Mutating a minibinder against the LacT PRD domain

The target was the PRD domain of the transcription antiterminator LacT from Lacticaseibacillus casei.

Target sequence: NIPIDVVTTTYEIIDVAQKQYRLKVLDYIYITLSDHIYEAYKRYQAGTYQETMVPDFHIQYPAEYAVAKQALQIIATNLGVQFPQSEIKNLALHFINASGEDDGE

Starting binder sequence: SRREEFLARFKRLVRLLAEQMAEEFGEELAREFLEKFDAEEERLEGEPDIDDDEFYERMARVFVAGLKIYLEKRREARRAQ

Predicted complex (target, then binder):
Amino acid sequence: NIPIDVVTTTYEIIDVAQKQYRLKVLDYIYITLSDHIYEAYKRYQAGTYQETMVPDFHIQYPAEYAVAKQALQIIATNLGVQFPQSEIKNLALHFINASGEDDGE
Amino acid sequence: SRREEFLARFKRLVRLLAEQMAEEFGEELAREFLEKFDAEEERLEGEPDIDDDEFYERMARVFVAGLKIYLEKRREARRAQ
């Protein structure tokens, strides 16, 4: 049951972000990240996955990038897909955009 | 519209969760979840000036609450096996 496993994988990633990395995230990330991971999963399985052109923000957002690195491991374990390292930038951007910090609005 | 696109993605995930609840734990759990989601959507339609970000957060909060209940029940069921 791949679709529900995507949602539960997303929950685990966000739990890591909140509990291990102390990130404050808005709840809509559960929706946007689930959609993203499922779309990426479908492209990977179909052989049409394309590496991202998203800029690298790891210096400015080290915690979000650390979460994204760990997310690749969680995704590999739970969903059986090995996304390329460039996917870290996409995953990190979701956490950057969904920050619960009001100051950056 | 951007709000309509977000809501469409939301409703797909809501249906997915409700179907899994019904399949694994019975129709009553799924119905209770869907009723909470529908009630919140109706309340938000009564607030036409609500900010998009707040709209997204309130809808997401209902989904996350349902997901936590589902995961707790799934953990309990697997422990009993």
């Amino acid at each position: 049951n791949i679709p529900i496993d995507v949602v539960t994988t997303t929950y685990e990633i966000i739990d890591v972000a909140q509990k291990q990395y102390r990130l404050k995230v808005l709840d809509y990330i559960y929706i946007t990240l689930s959609d993203h991971i499922y779309e990426a999963y479908k492209r990977y399985q179909a052989g049409t996955y394309q590496e991202t052109m998203v800029p690298d923000f790891h210096i400015q957002y080290p915690a979000e990038y650390a979460v994204a690195k760990q997310a690749l491991q969680i995704i590999a374990t739970n969903l059986g897909v090995q996304f390329p390292q460039s996917e870290i930038k996409n995953l990190a951007l979701h956490f950057i955009n969904a920050s619960g910090e009001d100051d950056g609005e | 519209s951007r709000r309509e696109e977000f809501l469409a993605r939301f409703k797909r995930l809501v249906r997915l969760l409700a179907e899994q609840m019904a399949e694994e734990f019975g129709e009553e759990l799924a119905r209770e979840f869907l009723e909470k989601f529908d009630a919140e959507e109706e309340r938000l339609e009564g607030e036409p000036d609500i900010d998009d970000d707040e709209f997204y957060e309130r809808m997401a909060r209902v989904f996350v609450a349902g997901l936590k209940i589902y995961l707790e029940k799934r953990r309990e069921a697997r422990r009993a096996q």

All structures and binding effects described here were predicted by computation, and none was measured.

The first design changed the binder's phenylalanine 63 to methionine, lysine 68 to tyrosine and leucine 71 to methionine. Phe63 had touched target Val7 and Ile31, Lys68 target Tyr11, and Leu71 target Thr8 and Tyr11. It ranked far lower than the starting binder, which remained the current lead. Met71 kept both partners, but Met63 and Tyr68 only grazed the target, suggesting that looser packing contributed.

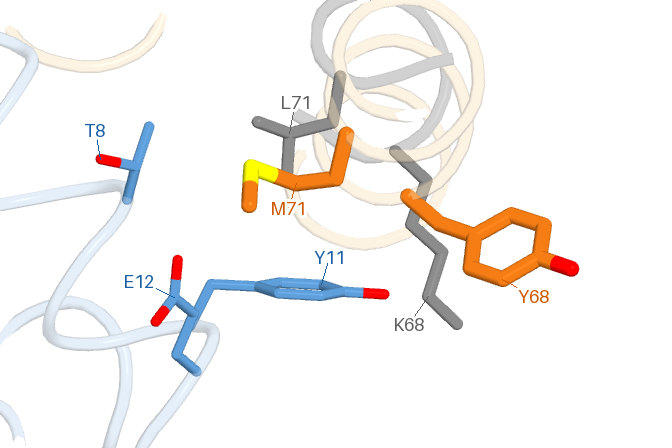
Leucine 71 to methionine and lysine 68 to tyrosine near target Thr8 and Tyr11, with old side chains gray, new ones orange and target residues blue. In every panel, a dashed line is a polar contact in that particular model; only those that persist from model to model count as bonds in the text.

Next came arginine 61 to lysine, at a binder position that just brushed target Asp27. The ranking hardly moved, and the mutation was not kept. Lysine brushed the same residue, probably because it offered similar reach and the same charge.

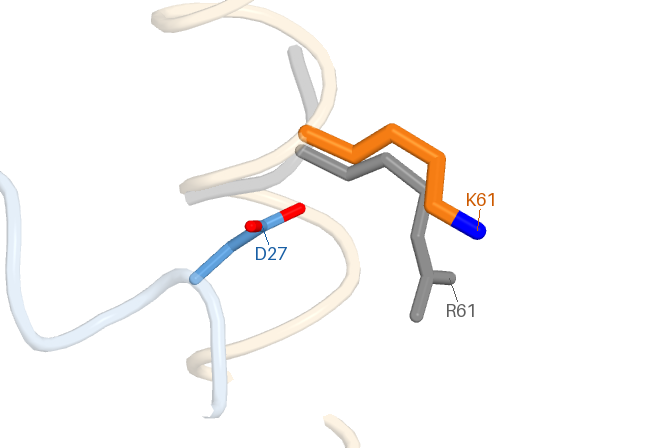
Arginine 61 to lysine beside target Asp27.

Another design combined glutamate 57 to arginine, alanine 60 to isoleucine and leucine 71 to asparagine. Glu57 had hydrogen-bonded to the backbone of target Asp27 and Tyr28, Ala60 had rested against those residues, and Leu71 against target Thr8 and Tyr11. The combination ranked far lower. The binder could not be placed reliably, so no contacts identified the cause.

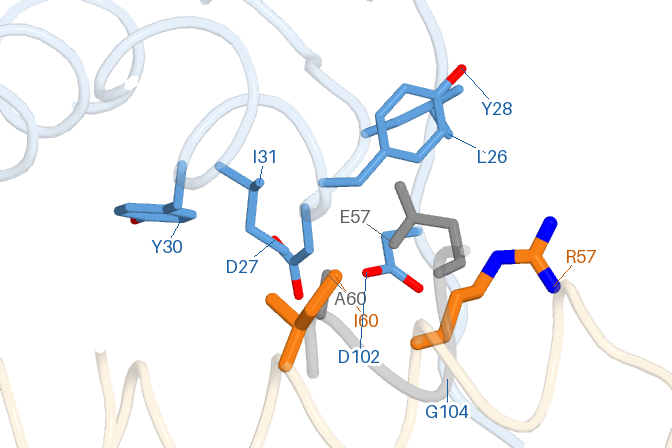
Glutamate 57 to arginine and alanine 60 to isoleucine near target Leu26, Asp27 and Tyr28.

Leucine 67 to methionine altered a residue in the binder's third helix that lay against target Val7 and Tyr11. This design ranked far lower. Met67 traded Val7 for target Tyr30, and contacts elsewhere disappeared, hinting that a branched side chain fitted this hydrophobic patch better.

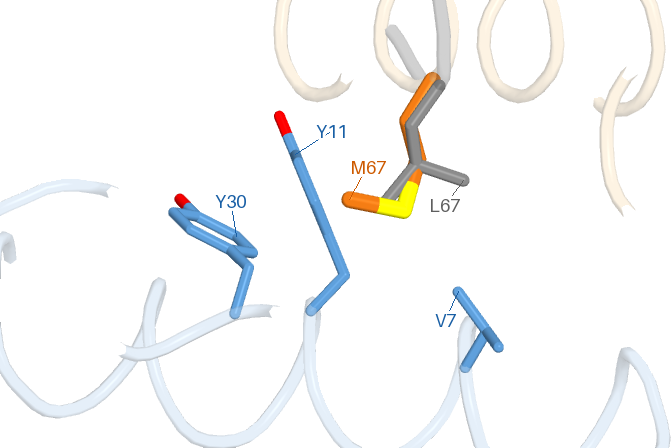
Leucine 67 to methionine among target Val7, Tyr11 and Tyr30.

One helical turn away, valine 64 to tryptophan replaced a side chain nestled against target Asp27 and Tyr30. The result ranked far lower, with no dependable model of the complex. The bulky indole may not have fitted in valine's space.

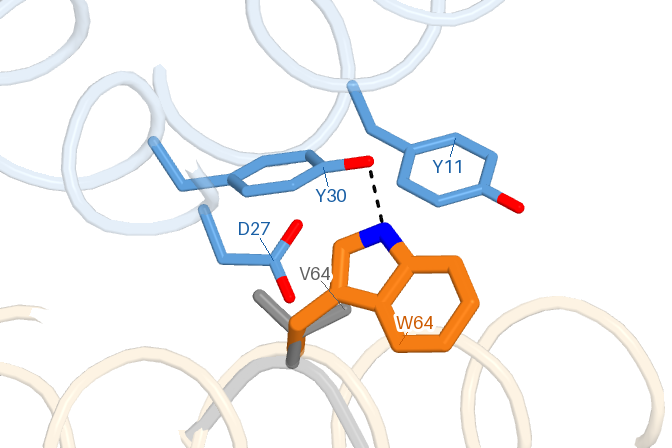
Valine 64 to tryptophan near target Tyr11, Asp27 and Tyr30.

Phenylalanine 6 to arginine, glutamine 20 to glutamate and glutamate 57 to glutamine were tried together. Phe6 had covered target Tyr28 and Ile31, Gln20 had touched target Ile4, and Glu57 had made its backbone hydrogen bonds. The design ranked lower. Arg6 found no stable partner, Glu20 stayed on Ile4, and Gln57 exchanged the bond to target Asp27 for one to target Asp102. Losing the aromatic packing was a plausible cause, though it was not tested alone.

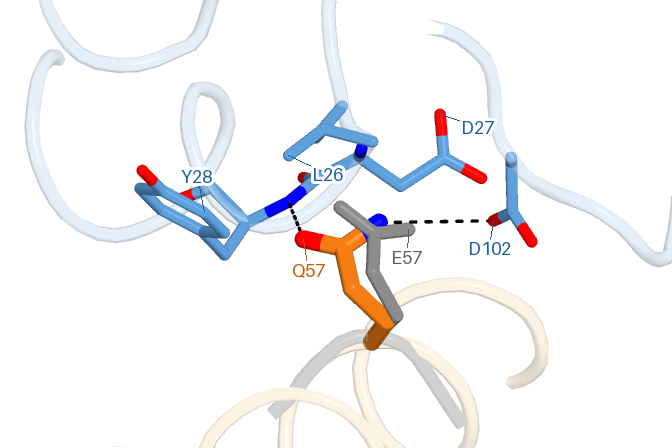
Glutamate 57 to glutamine near target Asp27, Tyr28 and Asp102.

The next design carried glutamine 20 to tyrosine, leucine 67 to tryptophan and lysine 68 to tryptophan. Between them, the old residues had touched Ile4, Val7 and Tyr11 along one target helix. It ranked far lower and gave no trustworthy binding arrangement, perhaps because the added rings crowded that helix.

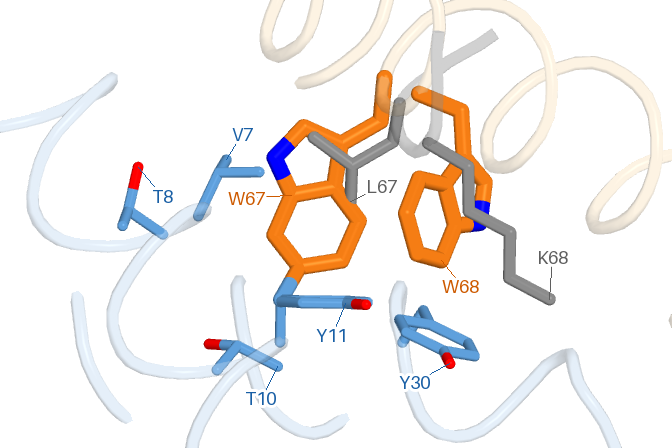
Leucine 67 and lysine 68 to tryptophan near target Val7, Tyr11 and Tyr30.

Arginine 9 to asparagine changed a residue in the binder's first helix that formed a salt bridge with target Asp35. It ranked about level with the current lead and was set aside. Asn9 only skimmed target Ile31 and Asp35, so the salt bridge appeared dispensable.

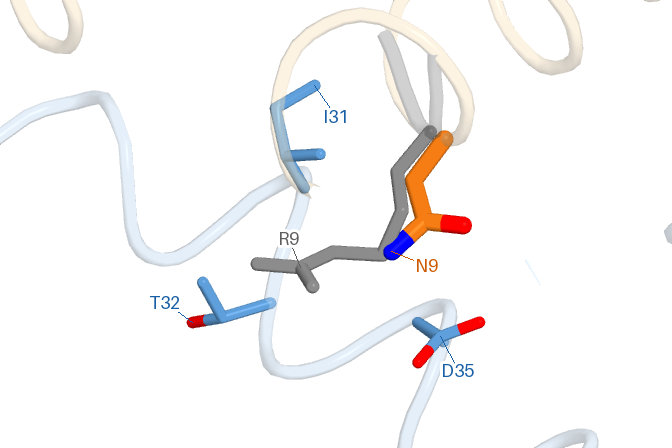
Arginine 9 to asparagine near target Ile31 and Asp35.

Glutamate 57 to leucine replaced a residue that hydrogen-bonded to the target backbone but sat near the like charge of target Asp27. A lower ranking followed. Leu57 touched target Leu26, Asp27 and Asp102, but its side chain could not form hydrogen bonds. Those bonds may have been worth more than relief from repulsion.

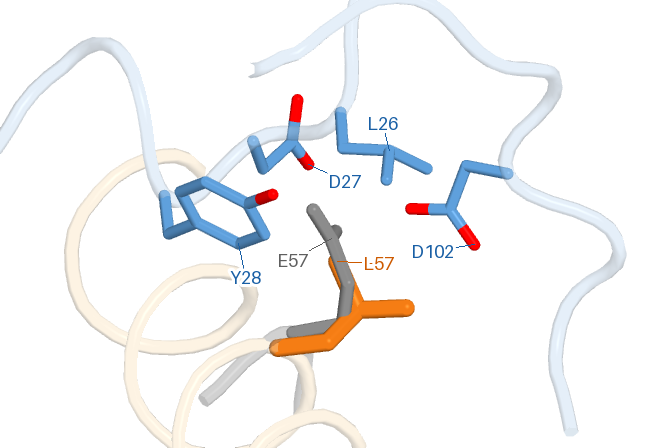
Glutamate 57 to leucine near target Leu26, Asp27 and Asp102.

Arginine 9 to glycine, alanine 60 to tyrosine and leucine 71 to tyrosine came next. On the target, the first position had contacted Asp35, the second Asp27 and Tyr28, and the third Thr8 and Tyr11. This design ranked far lower, and its placement was uncertain. Glycine might have loosened the helix, or either tyrosine might have clashed.

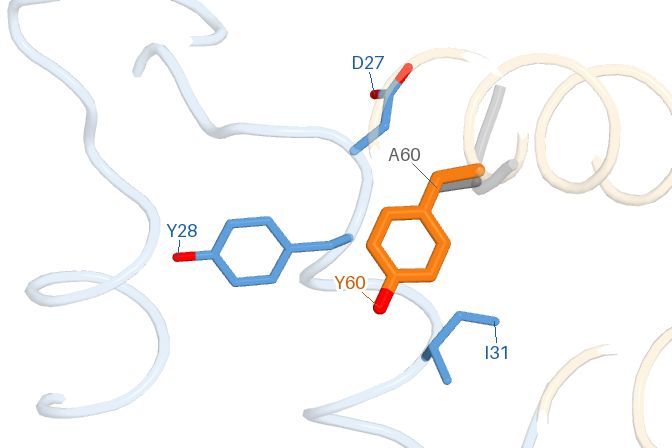
Alanine 60 to tyrosine near target Asp27, Tyr28 and Ile31.

Still on the starting binder, a design introduced leucine 16 to alanine, glutamine 20 to alanine and aspartate 53 to glutamate. Leu16 had touched target Pro3 and Ile4, Gln20 also met Ile4, and Asp53 had no regular partner. Ranking slightly higher, it became the current lead. Ala16 made only faint contact, Ala20 retained Ile4, and Glu53 reached target Leu26 and Tyr28. That extra reach may have helped, although the mutations were not separated.

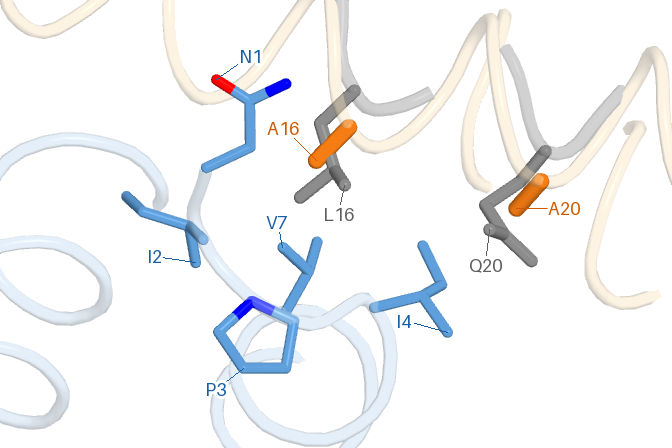
Leucine 16 and glutamine 20 to alanine near target Ile2, Pro3 and Ile4.

Glutamate 54 to serine involved a binder residue without lasting target contact. The ranking was essentially unchanged, and the current lead stood. Serine also found no partner, consistent with a position outside the interface.

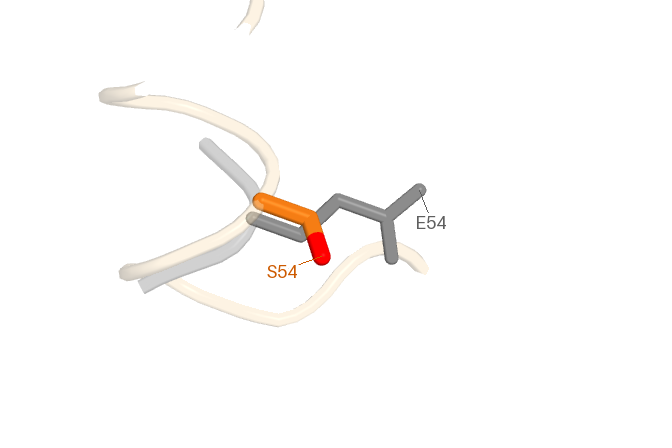
Glutamate 54 to serine, with no target residue near enough to draw.

Phenylalanine 10 to leucine exchanged a ring that leaned on target Ile31. The design ranked higher and took over as the current lead. Leu10 touched the same residue, while binder Glu53 lost its packing against target Leu26, so the contacts did not explain the gain.

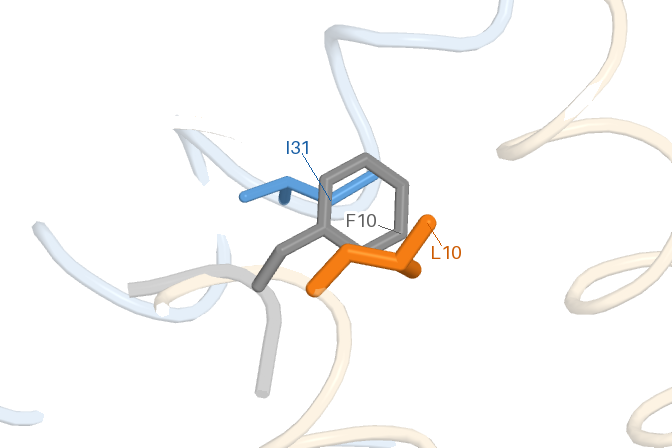
Phenylalanine 10 to leucine beside target Ile31.

Arginine 9 to isoleucine, tyrosine 56 to methionine and alanine 60 to serine were then combined. In the current lead, Arg9 met target Ile31 and Asp35, Tyr56 grazed target Tyr28, and Ala60 touched target Asp27. This design ranked slightly higher, and all three mutations were carried forward. Ile9 kept both partners without the salt bridge, while Met56 and Ser60 settled against Tyr28. Closer packing around that ring possibly helped, but no single mutation could be credited.

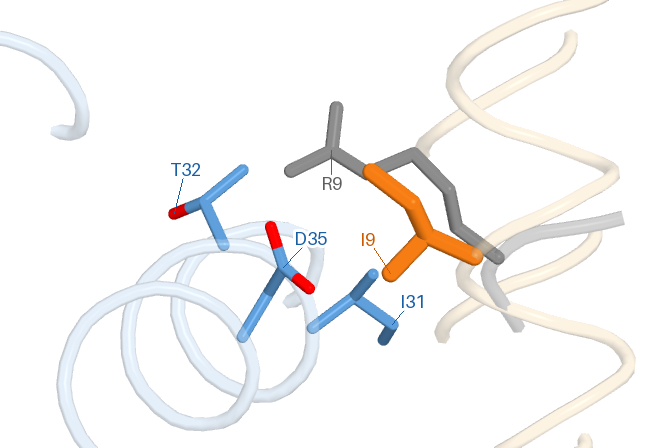
Arginine 9 to isoleucine near target Ile31 and Asp35.

Tyrosine 70 to phenylalanine removed the hydroxyl from a binder ring resting on target Ile4. It ranked about the same and was not adopted. Phe70 preserved the contact, suggesting that the hydroxyl added little.

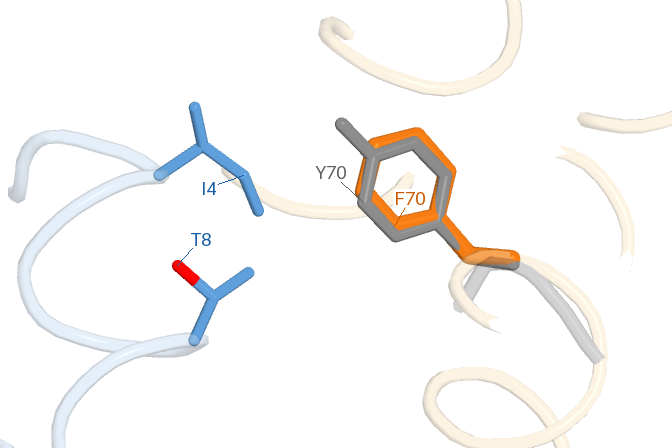
Tyrosine 70 to phenylalanine near target Ile4 and Thr8.

Leucine 67 to valine shortened the side chain lying against target Val7 and Tyr11. The ranking held steady, and leucine stayed. Unlike methionine earlier, valine retained both partners, supporting the idea that a branched aliphatic residue suited this patch.

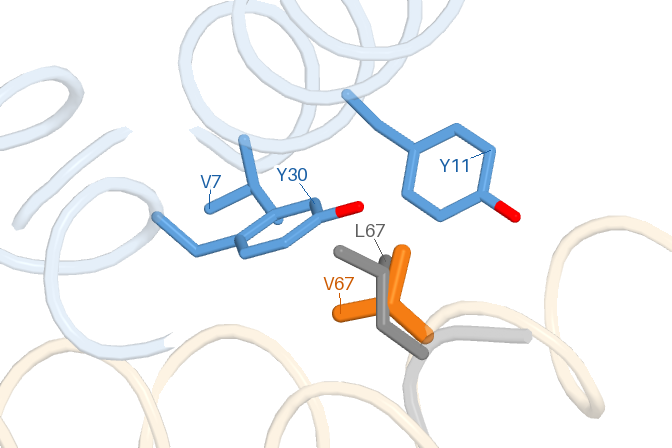
Leucine 67 to valine among target Val7, Tyr11 and Tyr30.

Another design brought together isoleucine 9 to lysine, methionine 56 to alanine and glutamate 57 to aspartate. Ile9 had touched target Ile31 and Asp35, Met56 target Tyr28, and Glu57 the target stretch from Leu26 to Tyr28. It ranked on a par with the current lead, which was retained. Lys9 formed a salt bridge with Asp35, Ala56 still reached Tyr28, and Asp57 kept the backbone bond to Asp27 but not Tyr28. The changes may have been minor or may have offset one another.

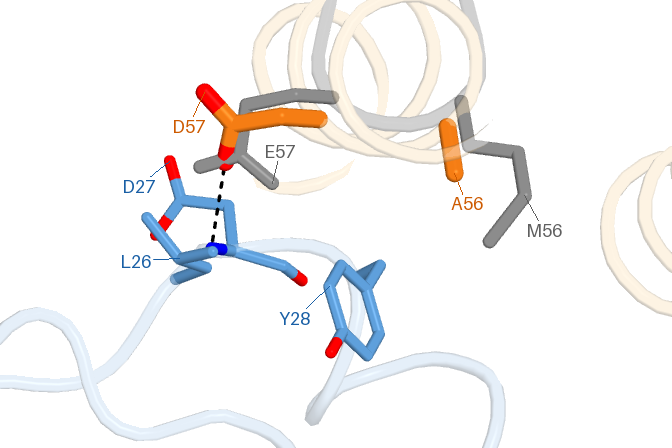
Glutamate 57 to aspartate and methionine 56 to alanine near target Leu26, Asp27 and Tyr28.

The best design overall carried Ile9, Leu10, Ala16, Ala20, Glu53, Met56 and Ser60. It ranked far higher than the starting binder, and its interface was predicted with confidence.

Best design sequence: SRREEFLAILKRLVRALAEAMAEEFGEELAREFLEKFDAEEERLEGEPDIDDEEFMERMSRVFVAGLKIYLEKRREARRAQ

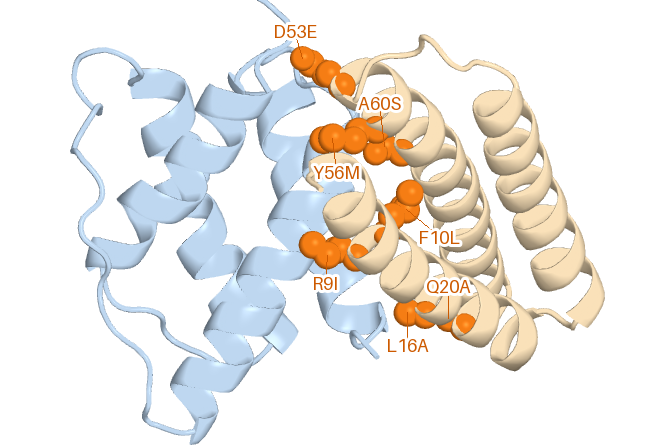
The whole complex, with the target pale blue, the binder pale orange and side chains that differ from the start as orange spheres.

The predictions favored a binder that laid two helices across a largely hydrophobic target surface. In the first helix, Phe6, Ile9, Leu10 and Leu13 gathered around target Ile31, with leucine preferred to phenylalanine at position 10. In the third, Phe63, Val64, Leu67, Lys68, Tyr70 and Leu71 covered target Ile4, Val7, Thr8, Tyr11 and Tyr30. Binder position 67 suited leucine or valine, and position 70 accepted tyrosine or phenylalanine.

Near target Asp27 and Tyr28, the favored designs had a small residue at binder position 60 and a carboxylate at 57 that could hydrogen-bond to the backbone. A salt bridge to target Asp35 appeared optional. The predictions disfavored tryptophan at binder position 64, methionine at 67 and leucine at 57. Arginine at 6 and bulky replacements at 60, 67 or 68 also looked risky, though that evidence came only from combined mutations.